Biochemist: The target is a HicB family antitoxin from a type II toxin-antitoxin system: MKLTVDIHKGEKFFIARVPELGVTTQGKTRQEAKKNLKEAVQLHLESMVEYMIEKGNVKFSNNRVISLSK

The starting binder is a nanobody, numbered sequentially along its chain: DVQLVESGGGLVQAGGSLRLSCAASGFTFSDSRMYWGRQAPGKGREWVSGIRGDGSPIAYASSVKGRFTISRDNAKNTLYLQMNNLKPEDTALYYCVKPKLDDDDDSDEFRYFDYWGQGTQVTVSS

Folding the sequences together gives this model.
Amino acid sequence: MKLTVDIHKGEKFFIARVPELGVTTQGKTRQEAKKNLKEAVQLHLESMVEYMIEKGNVKFSNNRVISLSK
Amino acid sequence: DVQLVESGGGLVQAGGSLRLSCAASGFTFSDSRMYWGRQAPGKGREWVSGIRGDGSPIAYASSVKGRFTISRDNAKNTLYLQMNNLKPEDTALYYCVKPKLDDDDDSDEFRYFDYWGQGTQVTVSS
Repeated sequence: MKLTVDIHKGEKFFIARVPELGVTTQGKTRQEAKKNLKEAVQLHLESMVEYMIEKGNVKFSNNRVISLSK
Repeated sequence: DVQLVESGGGLVQAGGSLRLSCAASGFTFSDSRMYWGRQAPGKGREWVSGIRGDGSPIAYASSVKGRFTISRDNAKNTLYLQMNNLKPEDTALYYCVKPKLDDDDDSDEFRYFDYWGQGTQVTVSS
């Protein structure tokens, strides 16, 4: 599954976002903002899996296919 | 390369217990969440439980809560599932699962996918 990363500079901080998940973070540098975004996205995906485990709405990602978009 | 090798499955009577193990290599085990998944005959795969890198449990499927306990030993790079009071509906191929979120360095993309082991069979007879 591919997730879009959108990073731009605001007034004081770089703003980083994954639109598909509605996750937004910031950082003093572009690299910091992207690192914070990766951590936030990891937590978001973990919360989704936790929800699916508890509610029984489990659909496994059988993602063994490497994306060729690059 | 990420490798996940499950063991400890077998044939057991209903009400019995089994402990599954998963030997992990190819990544920093203590930094990664780990999951157990299973696939019963003729059914899709389902999540069973998850655990954080620090050893705190994330969740249990309602069908196994109170009967199964997820744990890990980060010194041995090993994930465990203690299964007690086994029922015939627990019959399945059990998988160790490692999620991964990759950076894409040239177009600012993340890629999400799961590594799955080969599985260990658990068969619970009535």

How does it sit?

Structural biologist: All the structures and binding outcomes here are computed, and none is measured. The nanobody's CDR3 runs along the target's N-terminal segment, with Asp108, Phe110 and Tyr112 making backbone hydrogen bonds to target Val5, Leu3 and Met1, respectively. Binder Leu101, Tyr35, Trp47 and Ala59 lie along a helical face stretching from target Lys38 to Glu54.

Biochemist: Each trial alters the best design so far, which we call the template. What does aspartate 108 to glycine in CDR3 do?

Structural biologist: It is predicted to be severely damaging. Asp108 pairs with target Val5 through its backbone and forms a salt bridge with target Arg30. The variant has no reliable pose, but glycine removes the charge and may also loosen the loop.

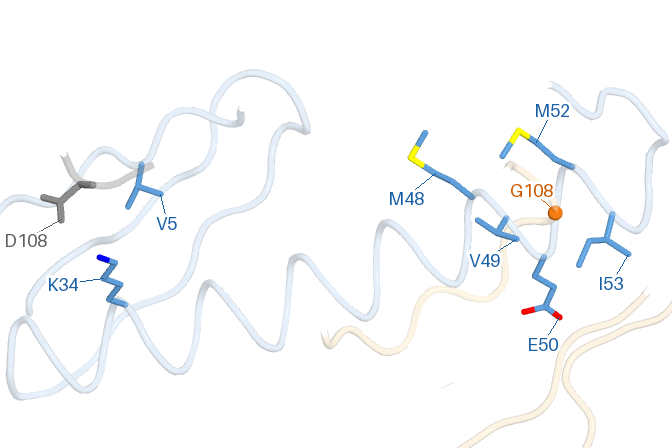
Aspartate 108 to glycine laid onto the template's pose near target Val5 and Lys34, with the old side chain gray, the new residue orange and target residues blue. Only one of the repeated predictions is pictured each time, with dashes for its possible hydrogen bonds; the description keeps to bonds found in a majority of the models.

Biochemist: And tyrosine 112 to phenylalanine, also in CDR3?

Structural biologist: The modelled interaction gets weaker. Tyr112 rests against target Met1 and Leu45, whereas the variant cannot be placed with confidence. Only a hydroxyl is removed, and the contacts do not reveal why it matters.

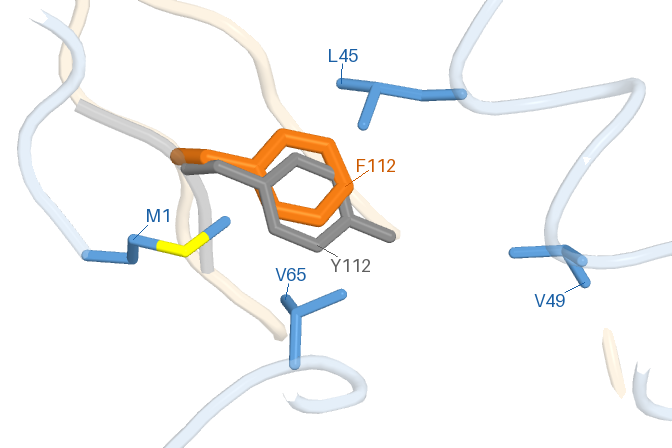
Tyrosine 112 to phenylalanine, with target Met1, Leu45 and Val49.

Biochemist: What about glutamate 109 to phenylalanine in the same loop?

Structural biologist: That swap is computed to be unfavorable. Glu109 only grazes target Lys2, Leu3 and Val5, and the variant's position is uncertain. An acid may suit the nearby lysine better than a ring does.

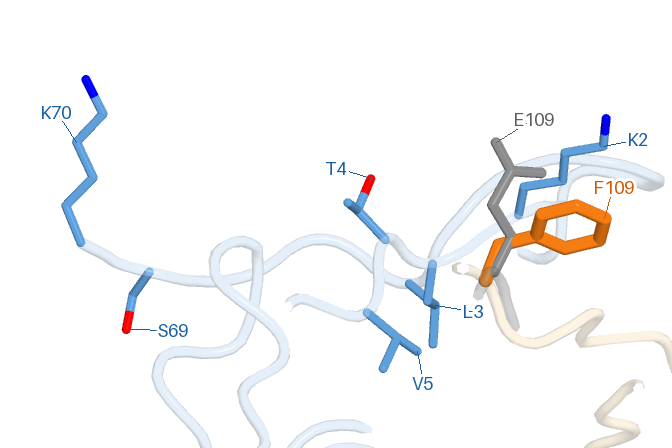
Glutamate 109 to phenylalanine, with target Lys2 through Val5.

Biochemist: Farther along CDR3, aspartate 114 to glycine?

Structural biologist: The modelled interaction gets much weaker, and no dependable pose emerges. Asp114 has no persistent contact with the target, so the interface offers no explanation. Glycine might make the base of the loop too flexible.

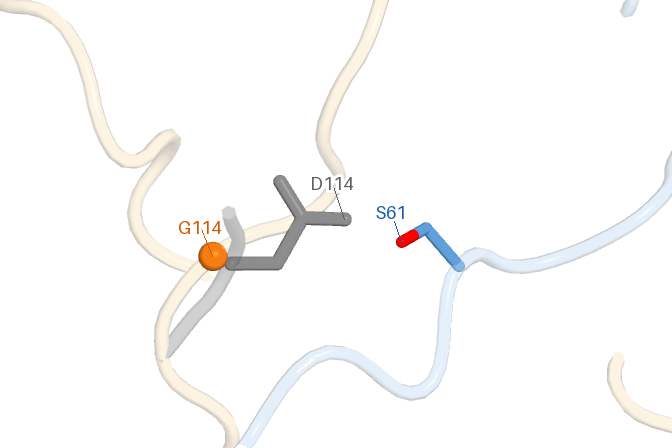
Aspartate 114 to glycine laid onto the template's pose, with target Ser61.

Biochemist: How does arginine 52 to leucine in CDR2 fare?

Structural biologist: It is predicted to be highly damaging, leaving the binder's placement unresolved. Arg52 does not consistently touch the target, so the contacts leave the cause open.

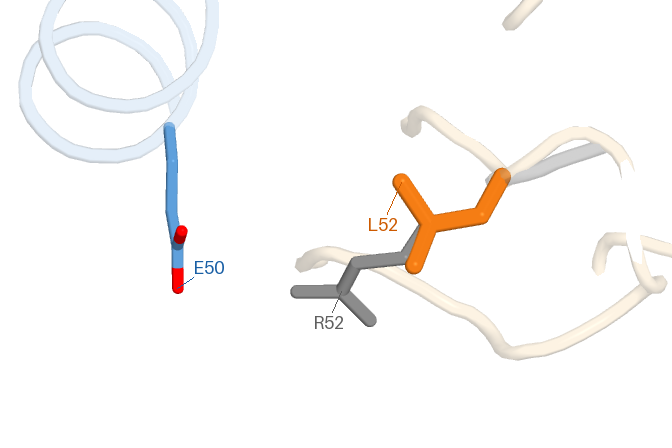
Arginine 52 to leucine laid onto the template's pose, with target Glu50.

Biochemist: Back in CDR3, aspartate 103 to glutamate?

Structural biologist: This is computed to be unfavorable. Asp103 lies against target Lys38, while the variant has no trustworthy pose. Since the charge is retained, the extra length may fit poorly here.

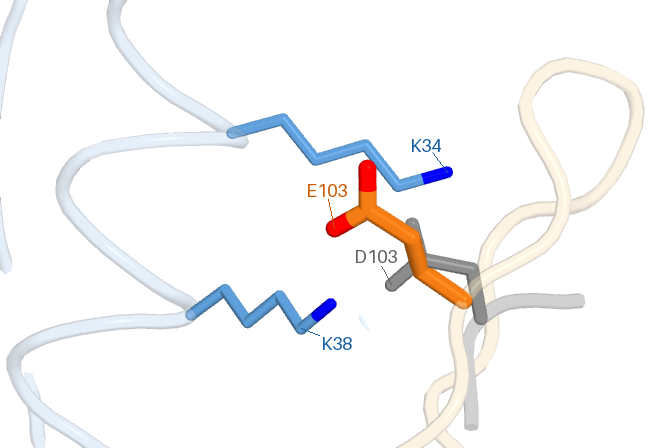
Aspartate 103 to glutamate, with target Lys34 and Lys38.

Biochemist: What happens with alanine 59 to tyrosine in CDR2?

Structural biologist: The modelled interaction gets far weaker. Alanine's methyl group sits against target Ile53 and Glu54. The variant cannot be positioned reliably, but a plausible reading is that the helix leaves no room for a ring.

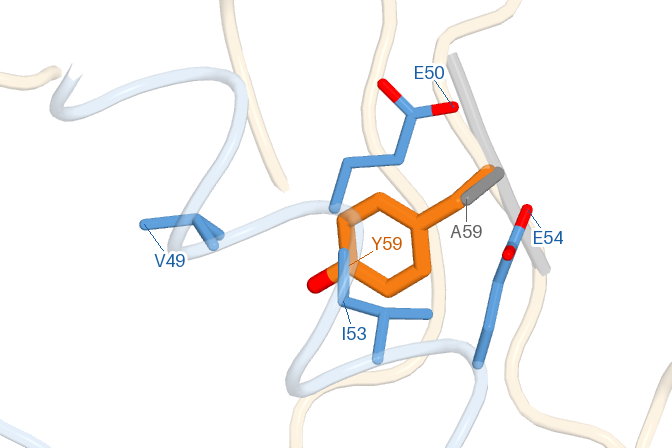
Alanine 59 to tyrosine laid onto the template's pose, with target Glu50, Ile53 and Glu54.

Biochemist: Take isoleucine 58 to leucine in CDR2, together with phenylalanine 110 to valine and arginine 111 to lysine in CDR3.

Structural biologist: The combination is computed to be strongly unfavorable, with no convincing pose. In the template, Ile58 touches target Glu50, and Arg111 merely brushes target Met1 and Lys2. Phe110 nestles among target Leu3, Val5, Val18, Lys34, Leu37, Lys38 and Val41. Valine would probably underfill that largely hydrophobic pocket, though the trial cannot single out one swap.

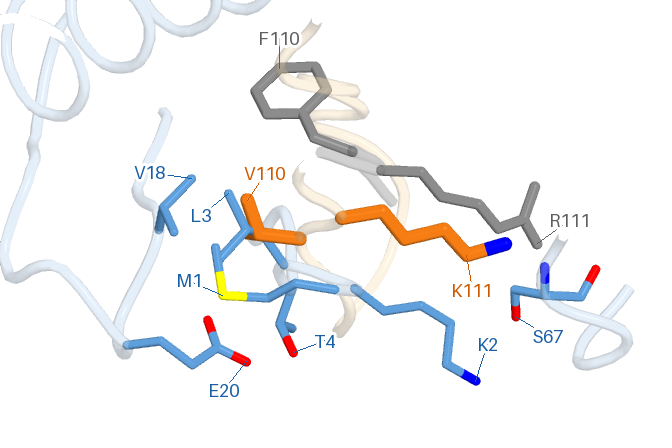
Phenylalanine 110 to valine and arginine 111 to lysine laid onto the template's pose, with target Met1, Lys2, Leu3 and Val18.

Biochemist: In CDR1, arginine 33 to asparagine?

Structural biologist: It is predicted to be advantageous, and this design becomes the template. Arg33 packs against target Glu46 and forms a salt bridge with it, whereas Asn33 offers that glutamate a hydrogen bond. The shorter side chain may be easier to accommodate, although the contacts alone do not explain the gain.

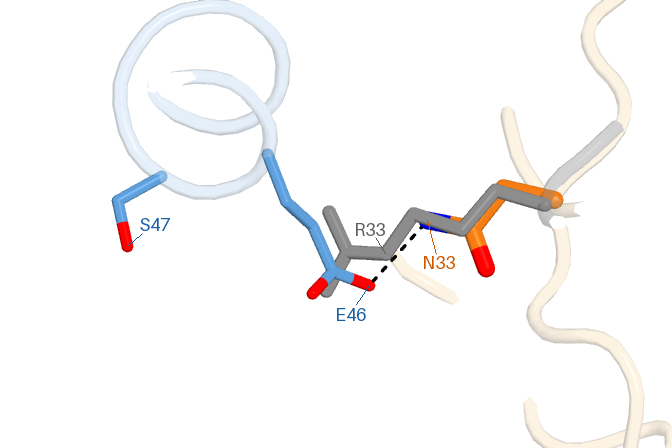
Arginine 33 to asparagine, with target Glu46 and Ser47.

Biochemist: What of isoleucine 58 to arginine, aspartate 103 to glutamate and arginine 111 to tyrosine together?

Structural biologist: The modelled interaction gets weaker, so the template stays. Arg58 gives up isoleucine's contact with target Glu50, and neighboring Ala59 loses target Glu54. In this template, Asp103 forms a salt bridge with target Lys34 and touches Lys38, but Glu103 only leans on Lys34. Tyr111 replaces a close approach of like charges with packing against target Lys2, which also gains a salt bridge from binder Glu109. The losses apparently dominate. Glu103 is also unfavorable alone, but its share here is unknown.

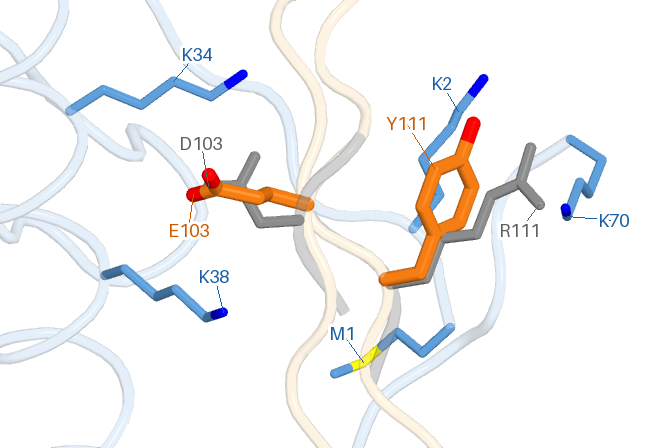
Aspartate 103 to glutamate and arginine 111 to tyrosine, with target Lys2, Lys34 and Lys38.

Biochemist: And aspartate 114 to phenylalanine?

Structural biologist: This swap is computed to be favorable and joins Asn33 in the template. Asp114 now just skims target Ser67 and Ser69, while Phe114 packs against target Val49. The ring probably helps by covering a hydrophobic patch on the helix, which glycine could not do. The gain comes even though Asn33 loses its hydrogen bond to target Glu46 and framework Arg45 loses touch with target Phe60.

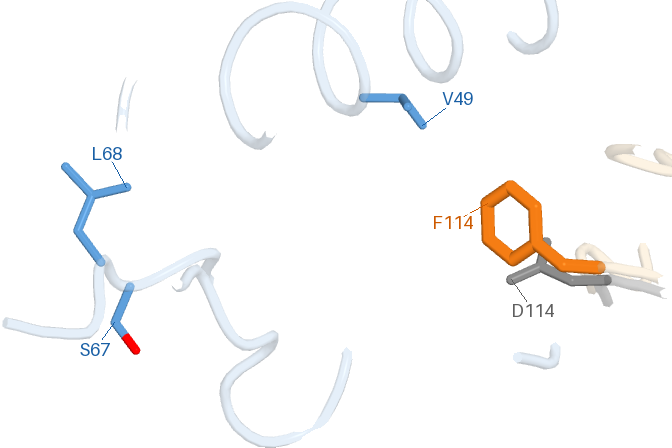
Aspartate 114 to phenylalanine, with target Val49, Ser67 and Leu68.

Biochemist: How about aspartate 105 to glycine in CDR3?

Structural biologist: It is predicted to be tolerated, with essentially no change, and the template keeps aspartate. Either residue makes only glancing contact with target Lys34, so this side chain seems to contribute little.

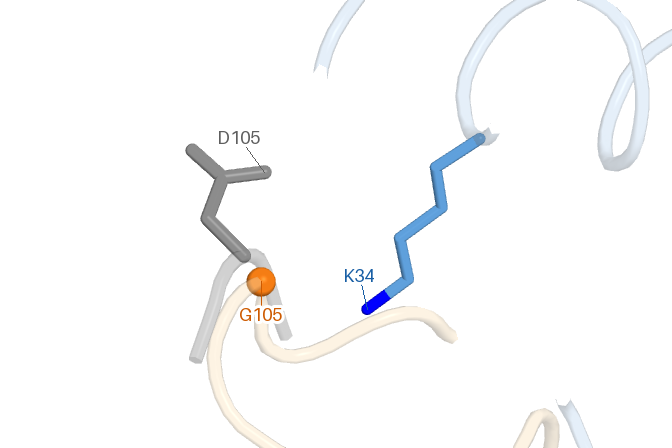
Aspartate 105 to glycine, with target Lys34.

Biochemist: In the same loop, leucine 101 to valine?

Structural biologist: The modelled interaction gets much weaker. Leu101 spans target Lys38, Val41, Gln42 and Leu45. Valine keeps Lys38 and Gln42 but loses the hydrophobic partners, and the binder shifts. Leucine's reach seems necessary to cover this stretch of helix.

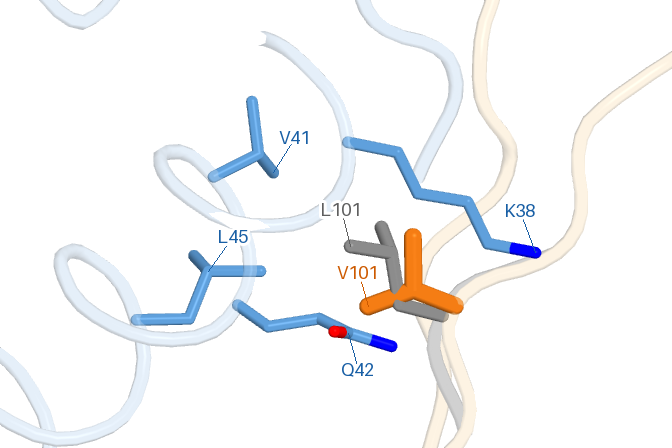
Leucine 101 to valine, with target Lys38, Val41, Gln42 and Leu45.

Biochemist: Suppose leucine 101 to valine comes with proline 99 to leucine and phenylalanine 114 to isoleucine, all in CDR3.

Structural biologist: That set is predicted to be damaging and is not carried forward. Pro99 has no lasting target contact, whereas Leu99 reaches target Leu45 and Ile66. Both Leu99 and Val101 make backbone hydrogen bonds to target Gln42. However, Val101 lacks leucine's contacts with target Lys38 and Leu45, and Ile114 leaves target Val49, barely reaching Val65 and Ile66. Lost packing may outweigh the additions, but the swaps' effects cannot be separated.

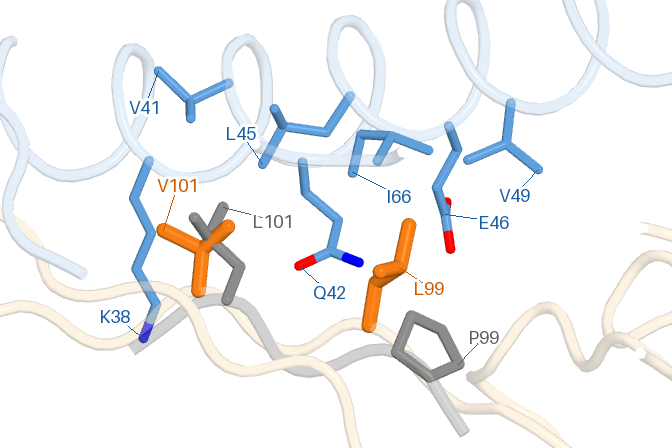
Leucine 101 to valine and proline 99 to leucine, with target Lys38, Val41, Gln42, Leu45 and Ile66.

Biochemist: And proline 99 to leucine with glutamate 109 to aspartate and phenylalanine 113 to lysine, again within CDR3?

Structural biologist: The modelled interaction gets stronger, and all three enter the template. Leu99 adds packing against target Leu45. Where Glu109 simply rests on target Lys2, Asp109 forms a salt bridge with it, packs along Lys2 to Thr4 and hydrogen bonds to the Val5 backbone. Neither residue at binder position 113 steadily touches the target.

Elsewhere, framework Arg45 and Trp47 gain target Asn57 and Leu68, respectively, and Asp108 trades its backbone bond to target Val5 for one to Lys34. The short acid at 109 and the added hydrophobic contact could both help, but neither is isolated.

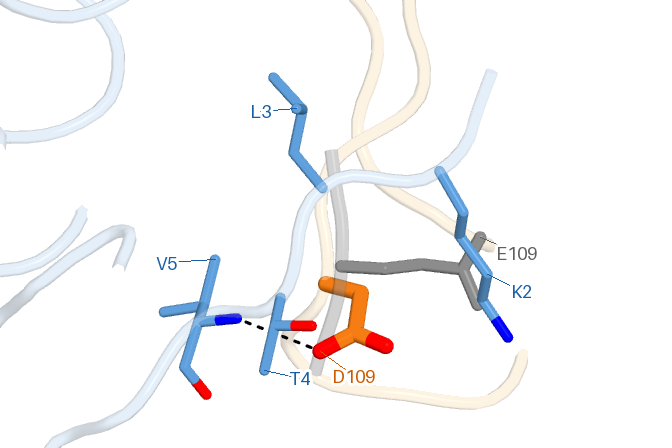
Glutamate 109 to aspartate, with target Lys2, Leu3, Thr4 and Val5.

Biochemist: What does aspartate 108 to glutamate do?

Structural biologist: It is predicted to be tolerated, with no clear difference, so aspartate stays. Glu108 retains the salt bridge to target Arg30 and the backbone hydrogen bond to Lys34, but loses the Lys34 salt bridge and the packing on Val5. Beside the glycine result, this suggests that having an acid matters more than its length.

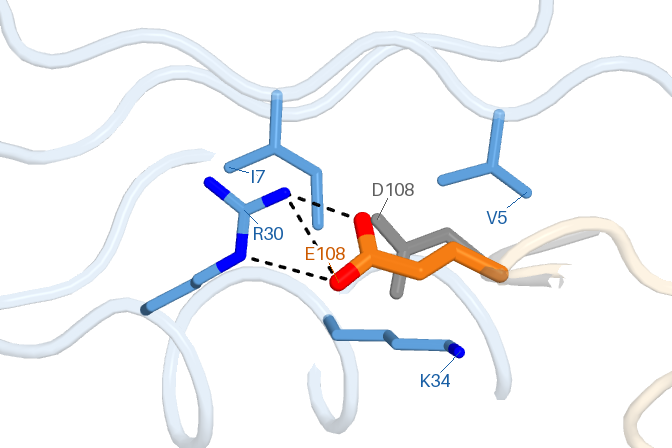
Aspartate 108 to glutamate, with target Val5, Arg30 and Lys34.

Biochemist: Which design is best overall?

Structural biologist: The one carrying Asn33, Leu99, Asp109, Lys113 and Phe114. Its modelled interaction is much stronger than the starting design's, and its interface is predicted with confidence.

Its sequence is: DVQLVESGGGLVQAGGSLRLSCAASGFTFSDSNMYWGRQAPGKGREWVSGIRGDGSPIAYASSVKGRFTISRDNAKNTLYLQMNNLKPEDTALYYCVKLKLDDDDDSDDFRYKFYWGQGTQVTVSS

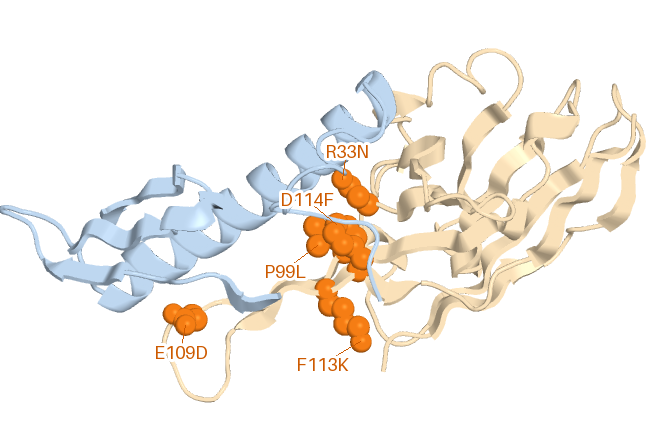
The whole final complex, with the target pale blue, the binder pale orange and side chains that differ from the start as orange spheres.

Biochemist: What does this target want from a binder?

Structural biologist: The predictions favor a CDR3 that pairs with the target's N-terminal strand while covering the adjacent helix with hydrophobic side chains. Binder Phe110 fills the pocket between them, Tyr112 lies on target Met1 and Leu45, Leu101 reaches target Val41, and Phe114 covers target Val49. Binder Tyr35 and Trp47 extend that cover to target Ile53.

They also favor acids facing the target's basic residues: aspartate at binder position 103 by Lys38, either acid at 108 by Arg30, and an acid at 109 by Lys2. Asparagine is preferred to arginine at 33, and Arg52 is worth keeping despite its unexplained role. Leu99, Asp109 and Lys113 are supported only as a group.

The predictions argue against glycine at 108 or 114, valine at 101, glutamate at 103, a bulky ring at 59 or 109, and removing the hydroxyl of Tyr112.